Client: The target is the Hypervirulence associated protein TUDOR domain-containing protein from Saccharomonospora xinjiangensis.

Target sequence: MTEFKKGDRVRWDAGNQSSVGTVEEKITSETRAAGRTVRASEEHPQYLVRSEKTGRTAVHHPDKLHKAD

Starting antibody Fv, numbered sequentially along each chain: VH: QVQLQQSGTELMRPGASVKISCKAFGYTSTSGLMNWMKQRPGQGLDWIGYIITYSDYTTNNRKFKGKATLTVDRSSSTAYMELSSLTSEDSAVYYCARDDIASDAMAYWGQGTLVTVSA VL: DIVLTQSPTYLAVSLGQRATISCRASESVYEGGDDFLHWYQQKPGQPPKLLIYRASNLESGIPARFSGSGSRTDFTLTINPVETDDVATYYCQQFYDAPRTFGSGTKLEIK

Predicted structure:
């Protein structure tokens, strides 16, 4: 149900803070991103997102991401 | 591999504005973040800001607030930086650079654009 | 703003010896198991080239004689052995927080 595409503006929680950024990539296989090895699959995809405020990337499961206005 | 090609040398008068281009070739979507840097002769590097190319969101170093405006034309894979109200302090080489998603480091750099502002 | 202080400003090293370049951050750049600090090499007339990312990771295509170490506020770039191709200026750079900042640079020469 929840699926994101490159360029979507999204919001997620990071620690005690809320972050806003942009979806850069859907990750569907083991790959290097955001400084680590990400273990994703077609069945369990994850999303590379980039924070507007810091420019840093993070990788999140789709259930942790929400469309932002 | 991403390759970045910047526009050529600019010889400018004080008070004018200049717009520098940075065109991406190859894997243009390895990162959605384009950085710009300033380097005066014999000096270090100042980070001007970045633009998130998919959302047009920009963040500028406050040193360059009102000086530099960052934009992108996605149809041509070209990023732009406009420098306004030029003074001799703006004479420098300007670089564009793109982050790599594996490292979050500026792995791809343009060749630089020399801007000279005559006194 | 996070200030990066490099030392020495100038470094002369004999061919085949070890060069050590220091970068000290005014506040920790560590979060979540990572140090958000990179090292670049810049030769005259060229853009910087990425050498080491996230303190200690060697960028693809960079010779193994380059290495990075350190954490939080204290970082070191090591070149061992130094070769003639290494004559350049070296910069550390942090991306922990905006604005992104560079160290003042260390110019390496062969003596």
């Amino acid at each position: 149900m929840t699926e994101f595409k490159k360029g979507d503006r999204v919001r997620w929680d990071a620690g005690n803070q809320s972050s806003v950024g942009t979806v850069e990539e859907k990750i569907t296989s083991e790959t290097r991103a955001a400084g680590r090895t990400v273990r994703a699959s077609e069945e369990h995809p994850q999303y590379l997102v980039r924070s507007e405020k810091t420019g840093r990337t993070a990788v999140h499961h789709p259930d942790k991401l929400h469309k932002a206005d | 591999q991403v390759q970045l090609q910047q526009s050529g040398t600019e010889l400018m008068r004080p008070g004018a504005s200049v717009k520098i281009s940075c065109k991406a070739f190859g894997y243009t979507s390895t990162s959605g973040l384009m950085n710009w840097m300033k380097q005066r002769p014999g000096q270090g590097l100042d980070w001007i800001g970045y633009i998130i190319t998919y959302s047009d969101y920009t963040t500028n170093n406050r040193k360059f607030k009102g000086k530099a405006t960052l934009t992108v034309d996605r149809s041509s894979s070209t990023a732009y930086m406009e420098l306004s109200s030029l003074t001799s302090e703006d004479s420098a080489v300007y670089y564009c650079a793109r982050d790599d998603i594996a490292s979050d480091a500026m792995a791809y750099w343009g060749q630089g654009t020399l801007v000279t502002v005559s006194a | 703003d996070i200030v990066l202080t490099q030392s020495p400003t100038y470094l002369a090293v004999s061919l085949g010896q070890r060069a050590t370049i220091s970068c000290r951050a005014s506040e920790s750049v560590y979060e979540g198991g990572d140090d958000f600090l990179h090292w670049y090499q810049q030769k005259p007339g060229q853009p910087p080239k990425l050498l080491i990312y996230r303190a200690s990771n060697l960028e693809s295509g960079i010779p193994a004689r380059f290495s990075g170490s350190g954490s939080r506020t204290d970082f070191t770039l090591t070149i061992n052995p130094v070769e003639t191709d290494d004559v350049a200026t070296y910069y550390c750079q942090q991306f922990y927080d905006a604005p992104r900042t560079f160290g003042s640079g260390t110019k390496l020469e062969i003596k």

Consultant: All structures and effects here come from computational predictions of the interface, and none has been confirmed by experiment.

Client: What does VH Y50D/Y57F, in CDR-H2, do to the starting design?

Consultant: Computed binding goes down sharply. Originally, VH Y50 lies against target T54 and G55 and hydrogen bonds to the backbone of E52 and G55, while VH Y57 rests on target E52. The variant has no reliable pose, so its contacts are unknown. Replacing a large ring with a short acid near target E52 seems the harsher change, but the two mutations are not separated.

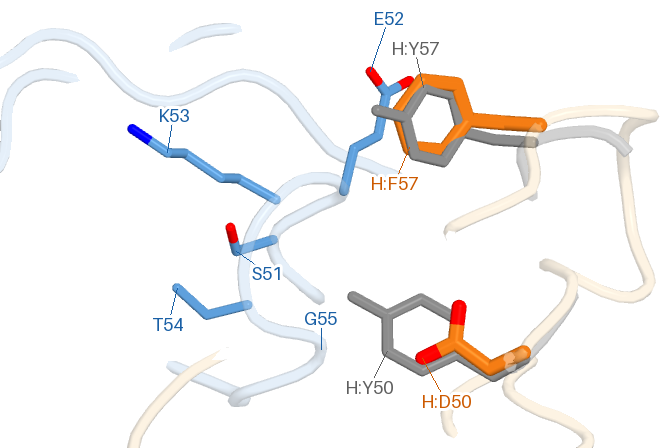
VH Y50D/Y57F is overlaid on the earlier pose beside target E52, T54 and G55, with old side chains gray, new ones orange and target residues blue. Throughout, dashed lines are the polar contacts of just the one model drawn; the description keeps to bonds found in a majority of the models.

Client: What about VH Y54L in the same loop?

Consultant: The modelled interface improves greatly. The tyrosine touches target K6 and G7, and leucine keeps both while also reaching E24. Nearby, VH Y50 gains a hydrogen bond to the target T54 backbone, VH I52 meets target R50, and VL R100 no longer sits close to the like charge of that arginine. The smaller hydrophobic side chain may let the loop settle more closely. This variant becomes the template, the design on which further mutations are made.

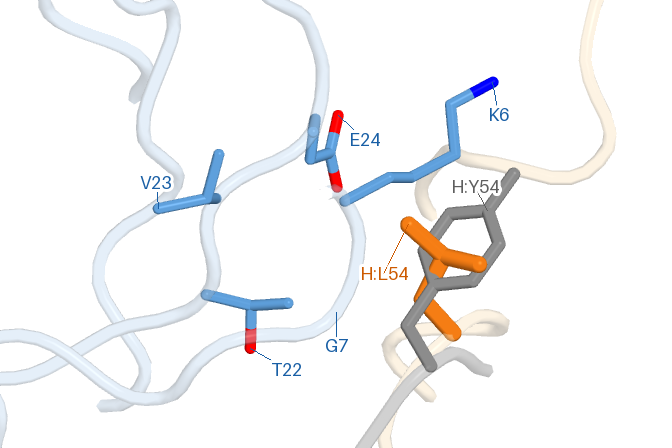
VH Y54L is shown with target K6, G7, T22 and E24.

Client: How does VH L33S, in CDR-H1, fare?

Consultant: It is predicted to be strongly deleterious. VH L33 packs against target R50 and G55, and with serine the complex cannot be placed with confidence. Serine is probably too small and polar to cover the glycine and the aliphatic stem of the arginine. The template keeps leucine.

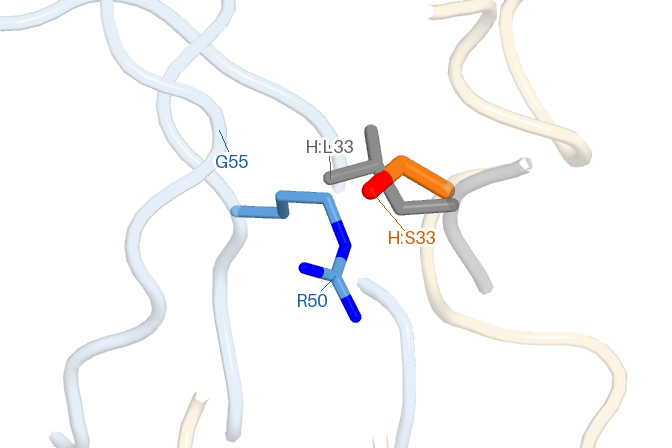
VH L33S is overlaid on the earlier pose near target R50 and G55.

Client: And VH L54I/D99Y, which spans CDR-H2 and CDR-H3?

Consultant: That is a much poorer predicted binder, and it is dropped. VH I54 still touches target K6 and G7 but trades E24 for T22. VH D99 forms a salt bridge with target R50, whereas tyrosine only leans on it, and VH A102 also loses its contact with target R32. The missing charge pair is a plausible cause, though the isoleucine may contribute.

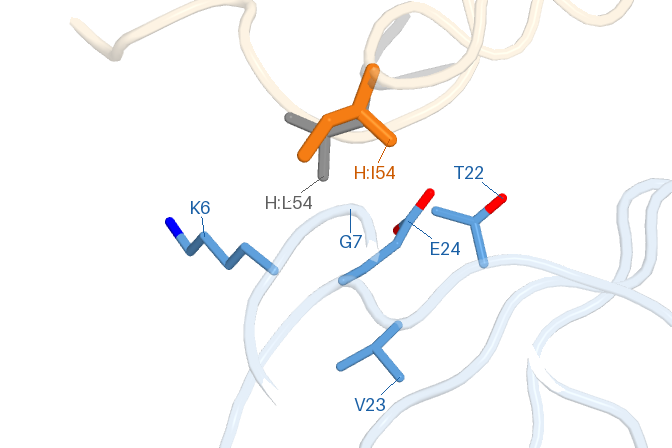
VH L54I appears beside target K6, G7, T22 and E24.

Client: What happens with VH L54S?

Consultant: Predicted binding is reduced, so leucine stays. Of the target residues that leucine covers, K6, G7 and E24, serine retains only K6. A new contact between VH S31 and target K6 does not make up the difference. Since leucine outperforms both tyrosine and serine, this spot appears to suit a medium-sized hydrophobic group.

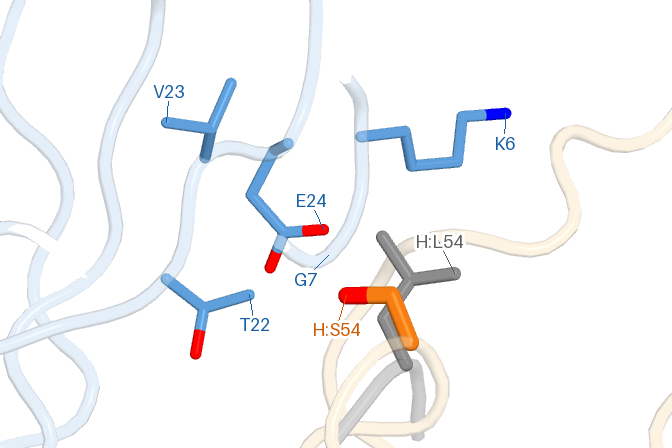
VH L54S is drawn with target K6, G7 and E24.

Client: What is the effect of VH D104L/VL F36Y, in CDR-H3 and CDR-L1?

Consultant: The modelled interface deteriorates, and neither mutation is kept. VH D104 makes a salt bridge with target R50, lies against R56 and T57, and hydrogen bonds to both the backbone and side chain of T57. Leucine has no polar group for those bonds and only grazes T57. Hydrogen bonds from VH Y50, T59 and I101 to the target backbone at T54, E52 and A34, respectively, also disappear. VL Y36 rests on target R56 as the phenylalanine does, so the lost aspartate is the likelier cause.

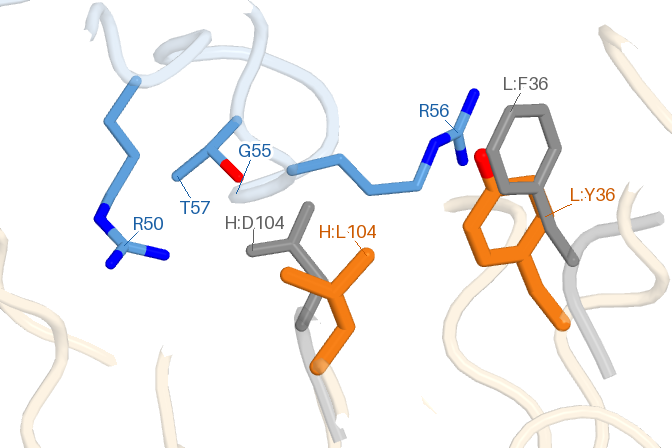
VH D104L/VL F36Y is shown with target R50, R56 and T57.

Client: How about VH I101Y/VL F95I, one in each CDR3?

Consultant: Computed binding goes up, and both mutations enter the template. VH Y101 preserves the isoleucine's backbone hydrogen bond with target A34 and its packing against L48, and the larger side chain also reaches A33. VL I95 stays against target R56 and adds a hydrogen bond to it through its own backbone. These gains apparently outweigh the loss of the VH T59 bond to target E52 and the VL R54 contact with target G35. Either mutation, or both, could be responsible.

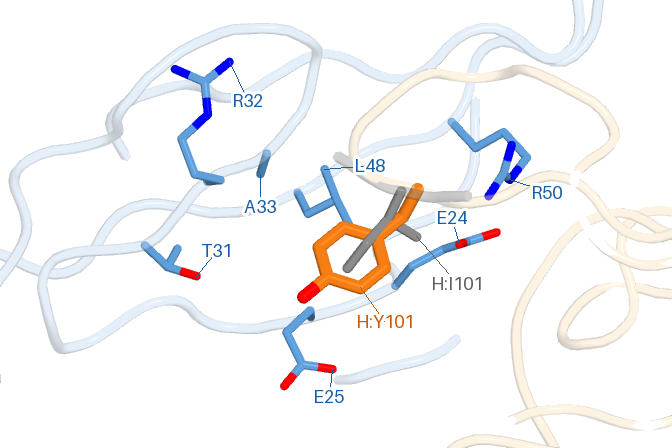
VH I101Y appears among target E24, R32, A33, L48 and R50.

Client: What comes of VH Y57H/VL R100Q, in CDR-H2 and CDR-L3?

Consultant: Predicted binding is essentially unchanged, and the template stays as it is. Histidine sits on target E52 just as tyrosine does. VL R100 hydrogen bonds to the target T54 backbone, which the shorter glutamine hardly reaches. Meanwhile VH T59 regains its bond to the target E52 backbone, and VH Y101 gains one to target E24, so losses and gains may cancel.

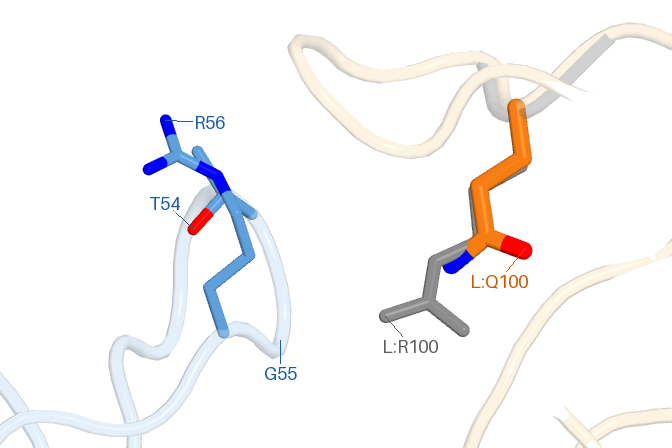
VL R100Q is drawn beside target T54, G55 and R56.

Client: What does VH D99Y do on its own?

Consultant: It is predicted to be deleterious. The salt bridge to target R50 gives way to a marginal contact, and VH D104 stops packing against target R56. With the mutation isolated, there is firmer reason to think that target R50 favors a compact negative partner here over a bulky neutral ring. The aspartate is retained.

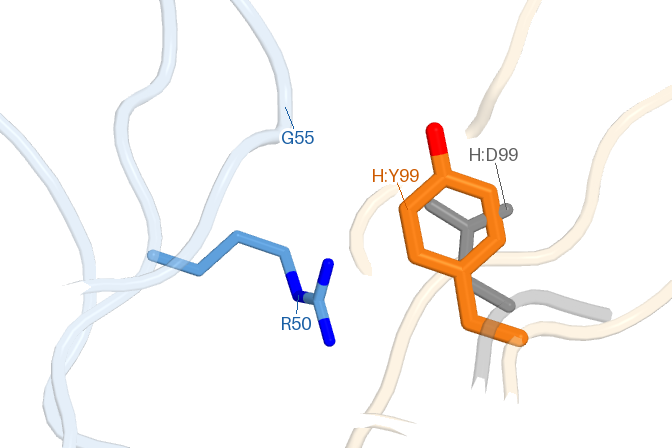
VH D99Y is shown with target R50 and G55.

Client: And VH M34I/A102V, in CDR-H1 and CDR-H3?

Consultant: This is a better predicted binder and becomes the template. VH V102 keeps the backbone hydrogen bond with target G35, and its extra carbons now meet target R32. VH position 34 has no stable target contact as either residue, so any effect there is presumably indirect. The valine offers the simpler explanation, but it is not tested alone. VH L54 also loses touch with target E24, which suggests that contact is dispensable.

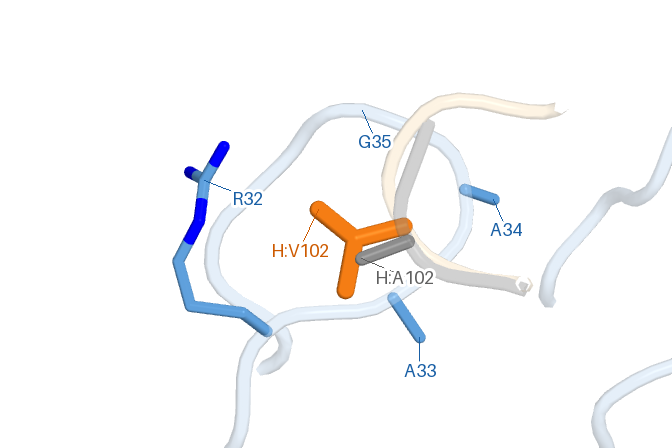
VH A102V appears next to target R32, A33, A34 and G35.

Client: What is the prediction for VH L33D?

Consultant: Computed binding goes down steeply, and the variant is discarded. The template's leucine covers target R50 and G55, while aspartate yields no trustworthy pose. An acid might seem a natural partner for that arginine, but VH D99 already pairs with it. With serine and aspartate both costly, VH position 33 seems to need nonpolar bulk.

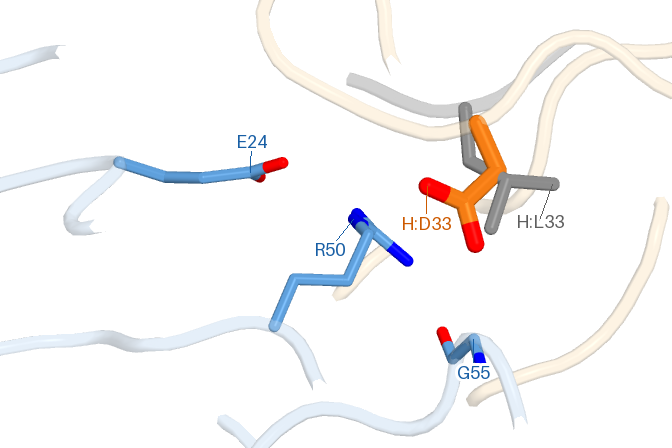
VH L33D is overlaid on the earlier pose near target E24, R50 and G55.

Client: How does VH L54P/VL R54K, in CDR-H2 and CDR-L2, compare?

Consultant: It is a poorer predicted binder than the template, which stands. Proline touches target K6 and G7 as leucine does, and VL position 54 only brushes target A34 and G35 with either side chain. VH S31 even gains a contact with target K6. The contacts do not explain the decline, although proline could be constraining the loop backbone.

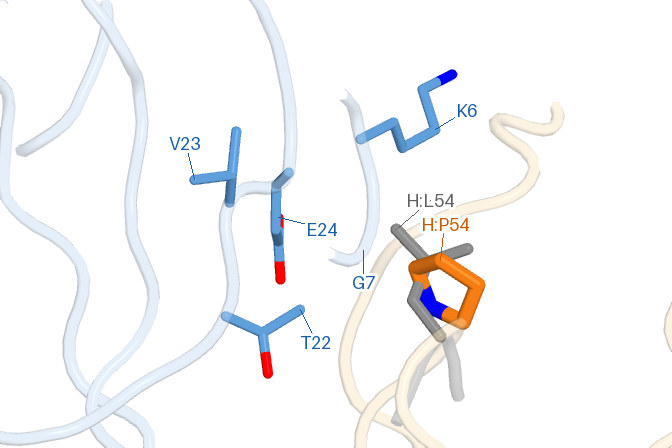
VH L54P is drawn with target K6, G7, T22 and E24.

Client: What about VH D104S/VL E31W, in CDR-H3 and CDR-L1?

Consultant: The modelled interface deteriorates severely, so both acids remain. VH D104 lies against target R56 and T57 and hydrogen bonds to T57, whereas serine makes no lasting contact. VL E31 forms a salt bridge with target R56, and tryptophan merely skims R56 and A14. Backbone hydrogen bonds from VH Y101 to target T57 and from VH V102 to target G35 go too. Removing two negative charges probably suits this arginine-rich surface poorly, though each mutation's share is unknown.

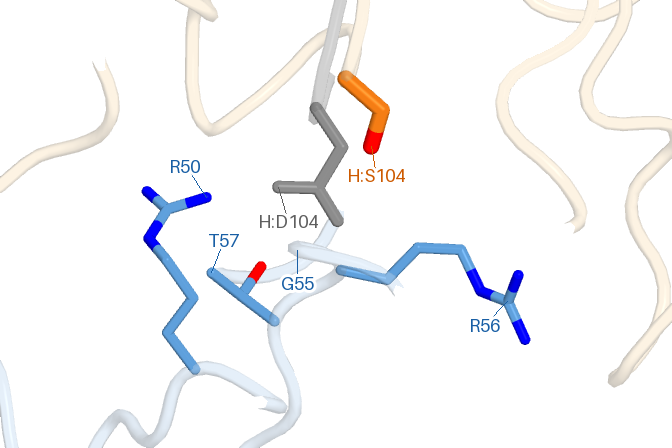
VH D104S is shown beside target R50, R56 and T57.

Client: What follows from VH Y50F/VL Y96K, in CDR-H2 and CDR-L3?

Consultant: The pair is predicted to be neutral and is not adopted. Lacking the hydroxyl, VH F50 gives up the hydrogen bonds to the target backbone from E52 to G55, but its ring still covers T54 and G55. VH T59 recovers its bond to target E52. VL K96 keeps the hydrogen bond to target R56, which comes from the binder's backbone and so needs no tyrosine. At VH position 50 the ring seems to matter more than the hydroxyl, unless the other changes mask a loss.

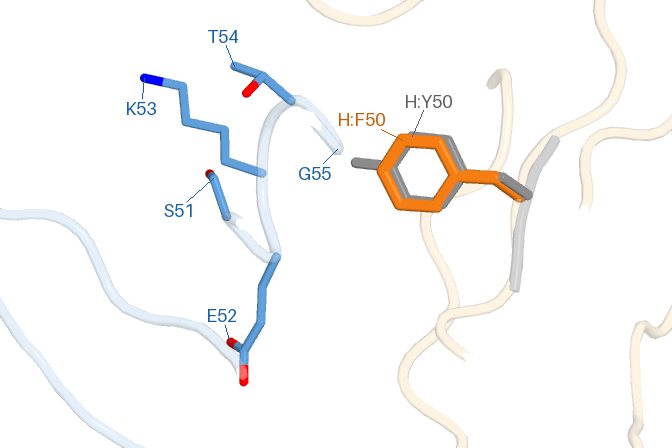
VH Y50F appears with target E52, K53, T54 and G55.

Client: And VH Y50P/Y101N?

Consultant: Predicted binding is greatly reduced, and no dependable pose emerges. In the template, VH Y50 holds the target loop from E52 to G55, while VH Y101 lies on target A33 and L48 and bonds through its backbone to A34 and T57. Losing both rings likely strips packing from two separate patches, and proline may also distort the backbone. The damage cannot be assigned to either mutation alone.

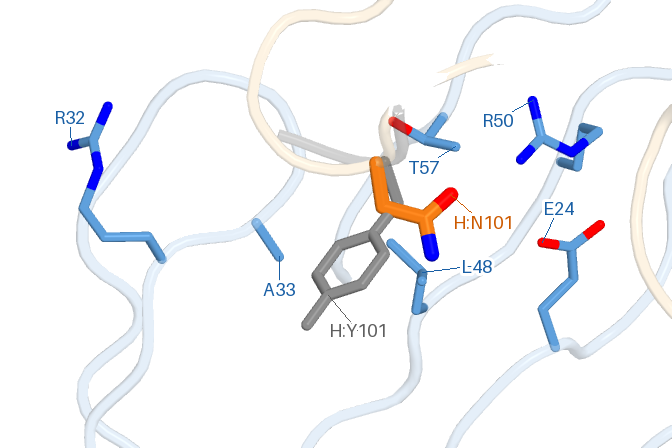
VH Y101N is overlaid on the earlier pose among target A33, L48, R50 and T57.

Client: Which design comes out best overall?

Consultant: The one carrying VH M34I/Y54L/I101Y/A102V and VL F95I. It is a far better predicted binder than the start, and its interface is modelled with confidence.

Its sequence is: VH: QVQLQQSGTELMRPGASVKISCKAFGYTSTSGLINWMKQRPGQGLDWIGYIITLSDYTTNNRKFKGKATLTVDRSSSTAYMELSSLTSEDSAVYYCARDDYVSDAMAYWGQGTLVTVSA VL: DIVLTQSPTYLAVSLGQRATISCRASESVYEGGDDFLHWYQQKPGQPPKLLIYRASNLESGIPARFSGSGSRTDFTLTINPVETDDVATYYCQQIYDAPRTFGSGTKLEIK

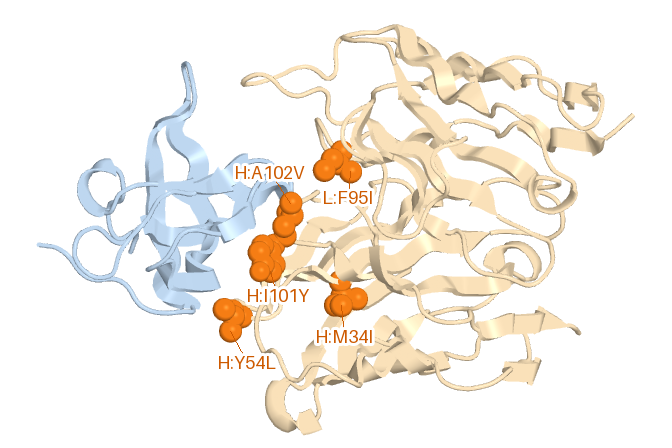
The whole final complex is shown with the target pale blue, the binder pale orange and the side chains that differ from the start as orange spheres.

Client: What does this target want from a binder?

Consultant: The predictions favor acids around the target's two central arginines: VH D99 pairing with R50, VL E31 pairing with R56, and VH D104 lying against R56 while hydrogen bonding to T57. Around these they favor nonpolar packing, with leucine at VH 33 over target R50 and G55, an aromatic ring at VH 50 over target T54 and G55, and leucine at VH 54 against target K6 and G7. Tyrosine at VH 101 and valine at VH 102 appear to suit the target patch of R32, A33 and L48, and isoleucine at VL 95 fits against target R56, though each is supported only as part of a pair.

There seems to be latitude at VH 57, VL 96 and VL 100, and in the hydroxyl of VH Y50. The predictions argue against removing the three acids, putting small polar residues at VH 33, using serine or tyrosine (and possibly proline) at VH 54, or giving up the rings at VH 50 and 101 together.